Q: A tryptophan on a helix, with two glutamates further along it, marks this site on a Knr4/Smi1-like domain-containing protein from Tenacibaculum.

The target sequence is: MQLLKDYEAKKNISFPIVYIDFFSKYQKKLPHGLVGTDVFNGVEDLNLWAKELLNENNVKDFLREDDFVFMMHQGYMFWYFKISGDENPMVYSYFEGDLKPKDRGKLKYFLAEYI

The starting minibinder, 66 residues long, is: FGSDYDLYLKAFLEIRKEVAKQPGATPGAIEHRTARYLRRFILKYGSPSADPDEVFDLFKPLLFLN

This is the structural model for those sequences.
Amino acid sequence: MQLLKDYEAKKNISFPIVYIDFFSKYQKKLPHGLVGTDVFNGVEDLNLWAKELLNENNVKDFLREDDFVFMMHQGYMFWYFKISGDENPMVYSYFEGDLKPKDRGKLKYFLAEYI
Amino acid sequence: FGSDYDLYLKAFLEIRKEVAKQPGATPGAIEHRTARYLRRFILKYGSPSADPDEVFDLFKPLLFLN
């Protein structure tokens, strides 16, 4: 929990309440569906690693300043949402081989599949 | 991937070695890059029945071994 607060202060942003609630509930007890996926590790680095993947695939960097990558699996797929004041934002995904991101539903709905 | 175990292990170790030389090779970067490159190797040269995610998970404990 302090990690997210430190990140918010450092970047002058506010995370969606759905993300904060998820992080608070599961930071110490990862849901079984997320074992082996970087969700709570590397919070400050996931955007960087996502951009690296796009570059290696010769895909235009579609990640903007307000995009936050919150989840990545084995370096070939990642998920993000926009930090815009929306407390339950849309989730987008990119898998290696795709040309553009895909819509994955609202964050609360998306996370429910892993709980 | 029994009969291909040595093929994948050799690829993993070579990839790990090269990734560790890259700029910005933090532990997290090494993990993601090694996993990604091993997956590409397995998809191109490996058995159709191989699951690249499972192969990386098998070798992951070796990622930072001296």

How do they meet?

A: Every structure and outcome here is computed, not measured. The binder's second helix sets H32 against target W49, and R33, R36, R39 and R40 opposite target E52, E56 and E96. Its third helix meets target H73, Q74 and Y76. Each round edits the incumbent, the best binder so far.

Q: What does the first round, T26→V/R36→L/Y37→F, do?

A: It greatly underperforms the start in silico, with no reliable placement on the target. Leucine cannot keep R36's salt bridges to target E52 and E56, and phenylalanine lacks the hydroxyl for Y37's hydrogen bond to E56. These losses probably outweigh changing loop residue T26, which only grazes target W49.

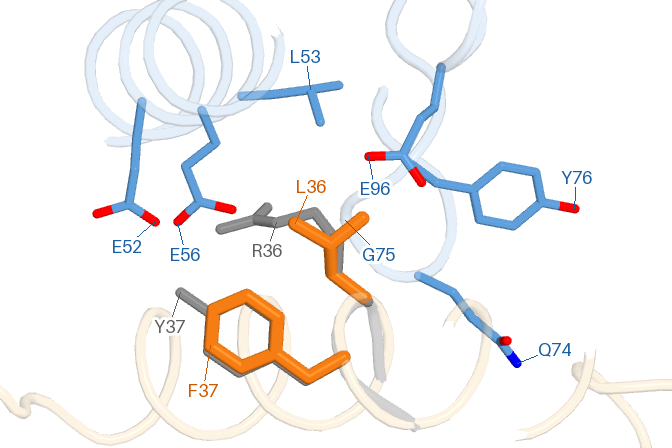
R36→L/Y37→F is overlaid on the starting pose near target E52 and E56, with old side chains gray, new ones orange and target residues blue. Here and below, any dashes link polar atoms that lie close in one sampled model; the description keeps to bonds found in a majority of the models.

Q: And L7→K/H32→N/D53→P?

A: Predicted affinity is higher, and this becomes the incumbent. H32 reaches target D38, W49, M72 and G75, whereas the smaller N32 rests only on W49. P53 gives up the aspartate's hydrogen bonds to target H73 and Y76 but keeps a backbone bond to Q74 and packing against Y76. Position 7, in the first helix, makes no lasting contact either way. Binder R36 gains a backbone-to-backbone hydrogen bond with target Q74, so the helix may seat better, though no single edit can be credited.

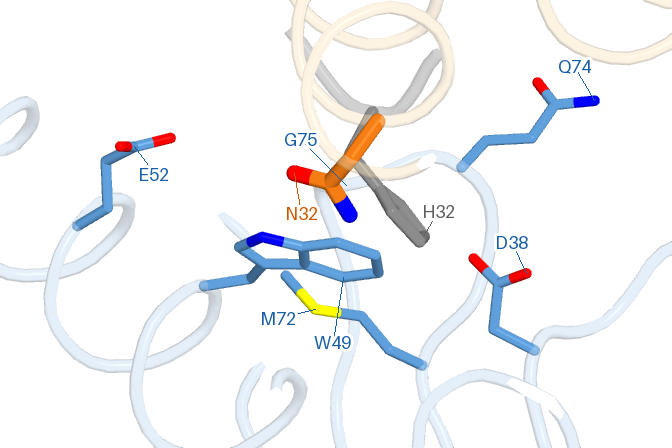
H32→N is shown with target D38, W49, M72 and G75.

Q: How does A29→Y/R39→Q/R40→E fare?

A: The calculation strongly disfavors it and finds no dependable pose. Both arginines pair with target E96, and R40 also with E56, so a glutamate at 40 likely meets repulsion. Tyrosine also adds bulk where A29 brushes target W49.

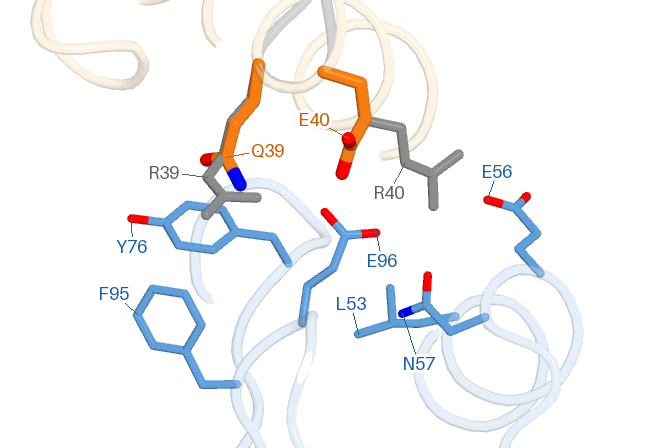
R39→Q/R40→E is laid onto the incumbent's pose near target E56, Y76 and E96.

Q: What about G28→P/N32→S?

A: It is far inferior by the score, and its position is uncertain. Both residues lie by target W49, G28 only just in reach. Proline may strain this part of the second helix, and serine may be too short to keep N32's packing.

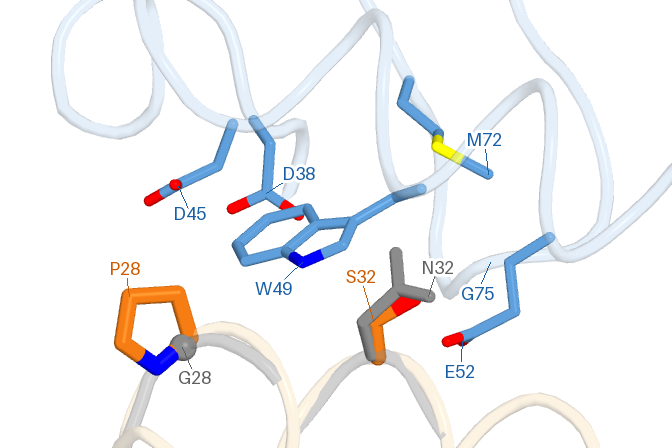
G28→P/N32→S is overlaid near target D38 and W49.

Q: What comes of Y37→K/P53→Q/F56→S?

A: The modelled interaction gets much weaker. K37 loses the tyrosine's hydrogen bond and packing with target E56, and the small S56 hardly reaches target Q74, where the phenyl ring rested. Q53 hydrogen-bonds to target H73 and leans on Q74, but drops proline's backbone bond and Y76 contact. Binder R33 and R36 also lose contacts with target E52 and G75, respectively, suggesting a wider shift.

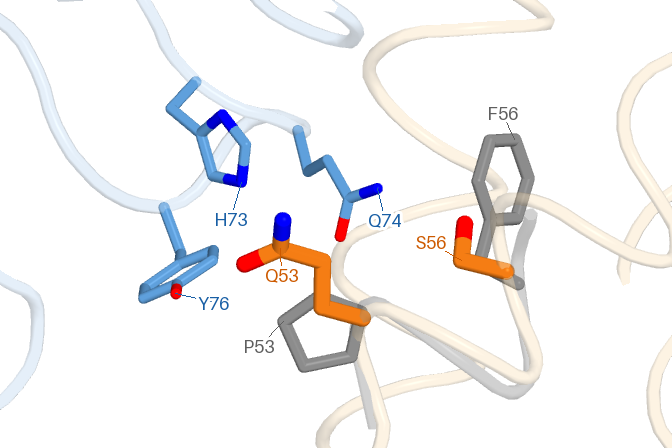
P53→Q/F56→S appears beside target H73, Q74 and Y76.

Q: And G28→D/N32→P?

A: Predicted affinity is far lower, with no trustworthy complex. Proline replaces a contact with target W49 and, lacking a backbone amide hydrogen, probably disrupts the second helix. Aspartate adds negative charge near an acidic surface.

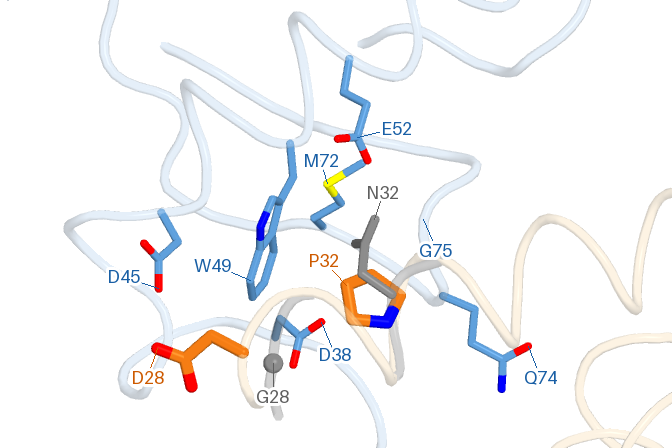
G28→D/N32→P is superimposed near target D38, W49 and E52.

Q: What does R39→L/P52→K do?

A: It underperforms badly in silico and finds no settled pose. Leucine might imitate R39's packing against target Y76, but not its salt bridge to E96. Binder P52 only skims target Q74, so its role may be to shape the third helix.

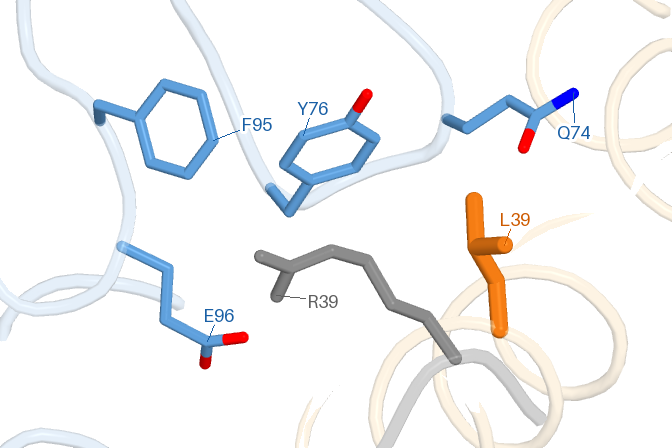
R39→L is overlaid beside target Y76, F95 and E96.

Q: How about R36→N/P53→H?

A: The pair is heavily disfavored by the calculation, leaving new contacts unknown. R36 bridges target E52 and E56 while bonding to the backbone of Q74 and G75, a span the short, neutral asparagine is unlikely to cover. Histidine may also disturb P53's fit against target Y76.

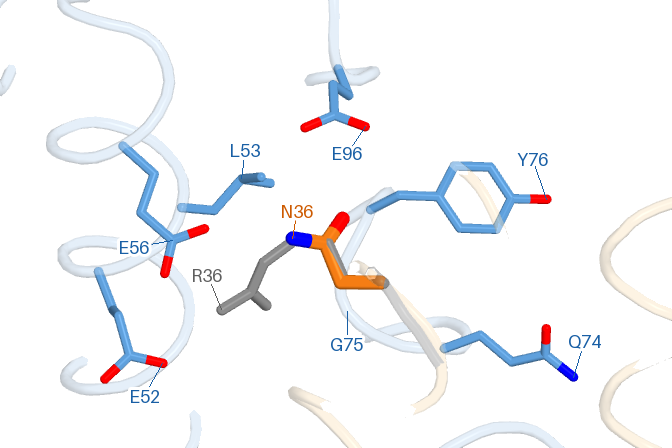
R36→N is superimposed among target E52, E56, Q74 and G75.

Q: And R36→Y/R40→H?

A: The modelled interaction becomes far weaker, without a clear docking arrangement. Two long, positive side chains become largely neutral rings, presumably forfeiting their salt bridges to target E52, E56 and E96.

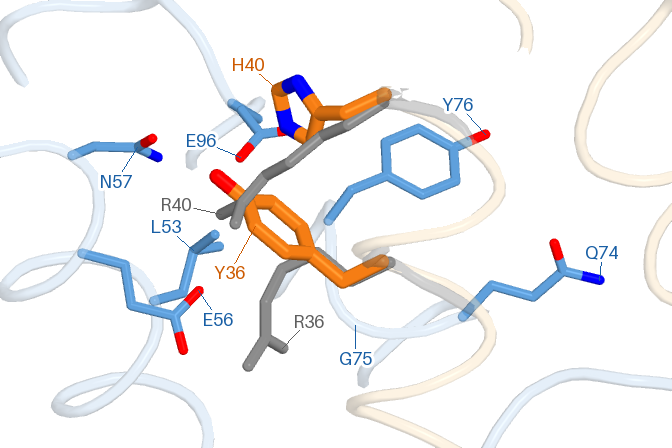
R36→Y/R40→H is overlaid near target E56, G75 and E96.

Q: What happens with R36→E/P53→H/F56→L?

A: By the score it is greatly inferior, and it cannot be placed reliably. Glutamate at 36 would face target E52 and E56, likely turning attraction into repulsion. The other edits alter third-helix residues that rest on target Y76 and Q74.

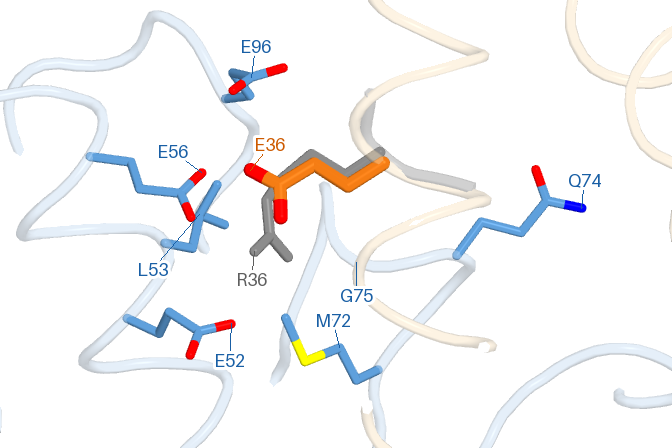
R36→E is laid onto the incumbent's pose by target E52 and E56.

Q: And the round with R36→I/R39→V/R40→K?

A: Predicted affinity is much lower, and no convincing pose emerges. Lysine keeps its charge, but isoleucine and valine cannot pair with target E52, E56 or E96 as the arginines do. Their branched shapes also suit helices less well.

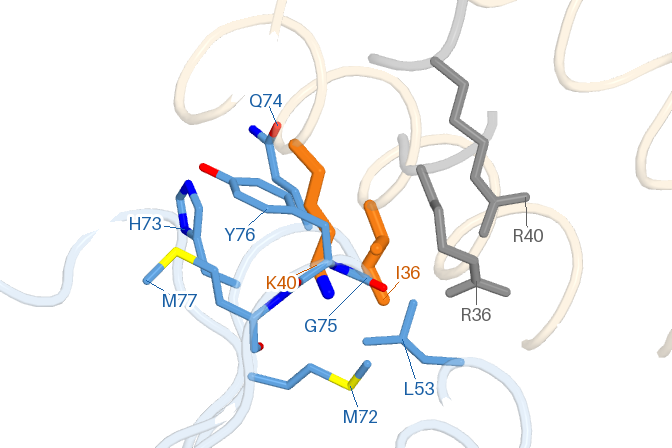
R36→I/R40→K is overlaid near target L53, Q74, G75 and Y76.

Q: What about R40→S/P52→Y?

A: It sharply underperforms in silico, with its placement in doubt. Serine cannot replace R40's salt bridges to target E56 and E96. That is a plausible cause, though a bulky tyrosine near target Q74 may contribute.

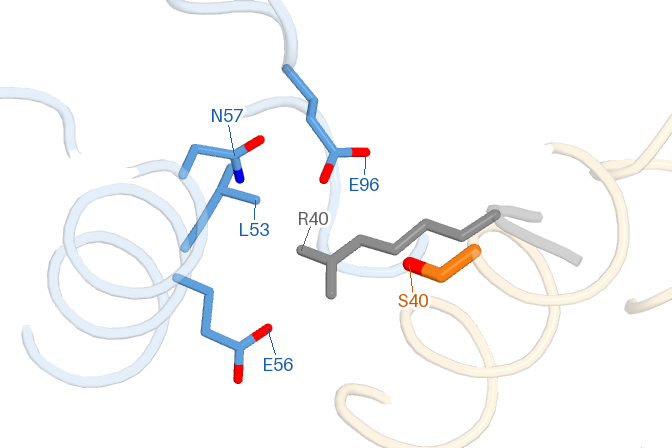
R40→S is shown with target L53, E56, N57 and E96.

Q: How does R40→K/S49→D/P53→D compare?

A: The modelled interaction gets weaker, so the incumbent stays. D53 regains its hydrogen bonds to target H73 and Y76, and loop position 49 still makes no lasting contact. However, K40 pairs only with target E96, losing E56. Binder R36 loses its bridge to target E52, R39 its bridge to E96, and R33 its packing against E52. Lysine may be less able than arginine's broad tip to link two acids, but this round does not isolate it.

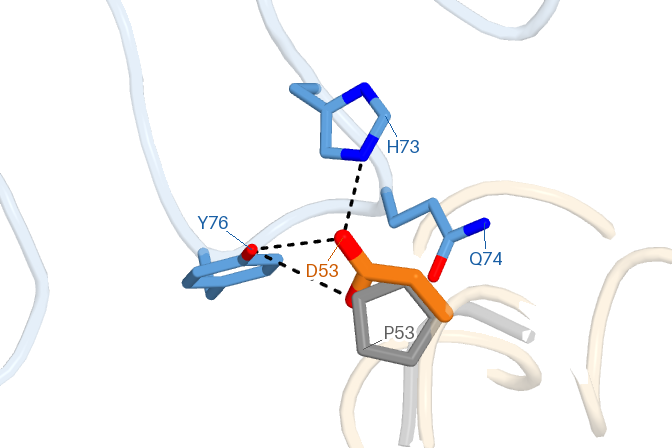
P53→D appears with target H73, Q74 and Y76.

Q: And Q22→M/L58→F?

A: It outperforms the incumbent in silico, and both edits carry forward. Neither loop position 22 nor third-helix position 58 steadily touches the target, before or after, so contacts do not explain the gain. Better packing within the binder is one possibility.

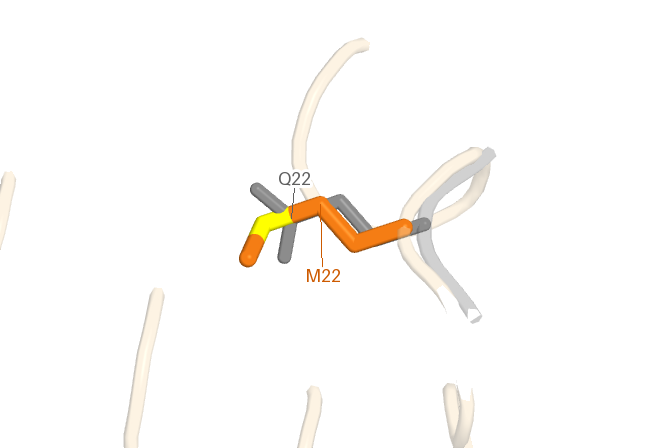
Q22→M is shown with no target residue near enough to draw.

Q: What does N32→Q/R33→E/R40→Q do?

A: The calculation disfavors it by a wide margin and leaves the pose unresolved. R33's salt bridge to target E52 would become a meeting of like charges. Glutamine removes the charge facing target E56 and E96 at position 40, and lengthens the side chain against target W49 at 32.

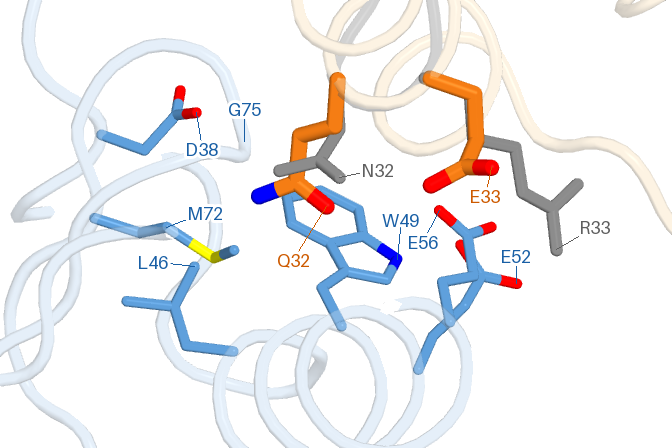
N32→Q/R33→E is superimposed near target D38, W49 and E52.

Q: How about R36→Q/R40→Y?

A: It is much inferior by the score, with no credible complex. Both replacements can form hydrogen bonds but lack positive charge, suggesting that polarity alone does not satisfy target E52, E56 and E96.

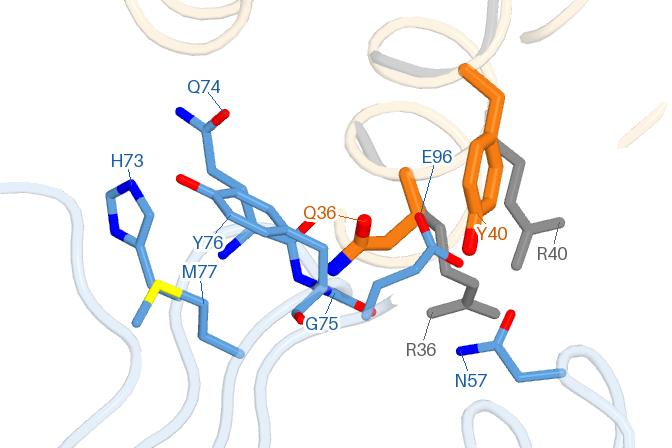
R36→Q/R40→Y is overlaid near target Q74, G75 and E96.

Q: And A29→Y/R33→Q/A35→T?

A: Predicted affinity falls far below the incumbent's, and the new contacts cannot be assigned. A29 and A35 nestle against target W49 and Q74, respectively, where larger residues may crowd the interface. Glutamine also cannot keep R33's salt bridge to target E52.

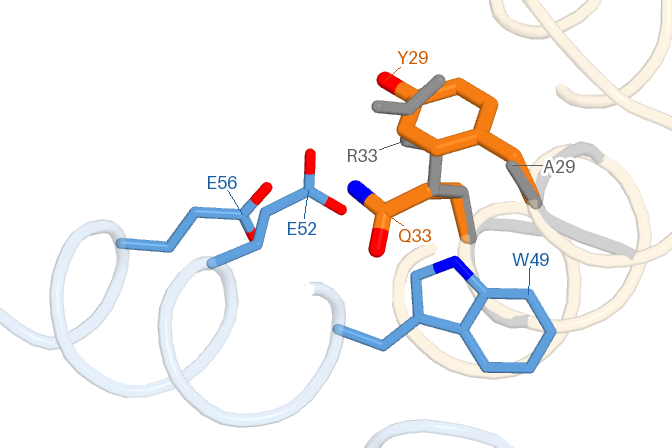
A29→Y/R33→Q is superimposed beside target W49, E52 and E56.

Q: What comes of R33→Y/Y37→S?

A: The modelled interaction is much weaker and its geometry uncertain. The edits remove the charge that pairs with target E52 and the tyrosine that lies against and bonds to target E56, probably loosening the hold on that helix.

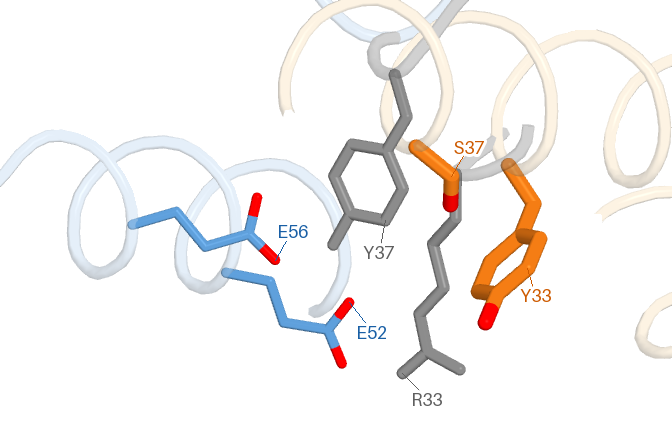
R33→Y/Y37→S is shown with target E52 and E56.

Q: And G28→L/R33→Y?

A: It underperforms severely in silico, with no reliable pose. Tyrosine again cannot form a salt bridge with target E52, and leucine may not fit where glycine grazes target W49. Either could be responsible.

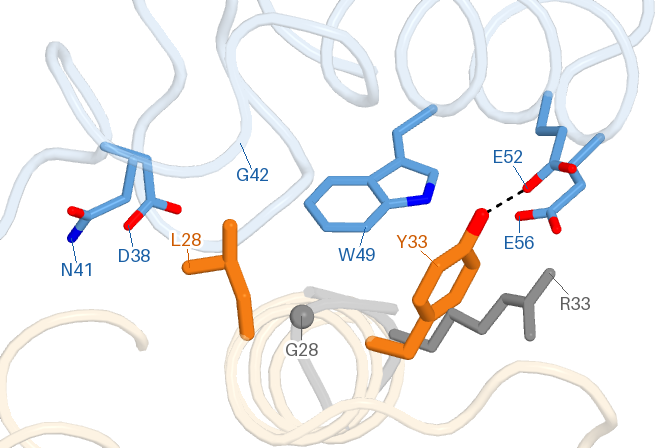
G28→L/R33→Y appears near target D38, W49 and E52.

Q: Which design is best overall?

A: The one carrying L7→K/Q22→M/H32→N/D53→P/L58→F, which is far superior to the start by the score and has a confidently predicted interface.

Its sequence is: FGSDYDKYLKAFLEIRKEVAKMPGATPGAIENRTARYLRRFILKYGSPSADPPEVFDFFKPLLFLN

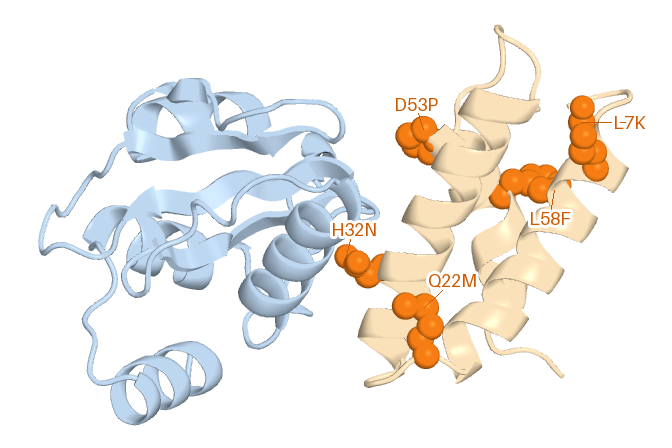
The whole final complex shows the target in pale blue, the binder in pale orange and side chains changed from the start as orange spheres.

Q: What does this target want from a binder?

A: The predictions favor arginines at binder positions 33, 36, 39 and 40, facing target E52, E56 and E96, with R36 also holding the backbone of target Q74 and G75. They favor tyrosine at 37 against target E56, compact G28, A29 and N32 by target W49, and A35 against target Q74. On the third helix, P53 rests on target Y76 and joins F56 and D57 in engaging target Q74.

The calculation disfavors variants that replace those arginines, even with lysine, or that put acids, prolines or extra bulk on the second helix's contact face. Because every round combines edits, these preferences are inferred from the pattern across rounds. Both predicted gains leave the arginines and Y37 intact.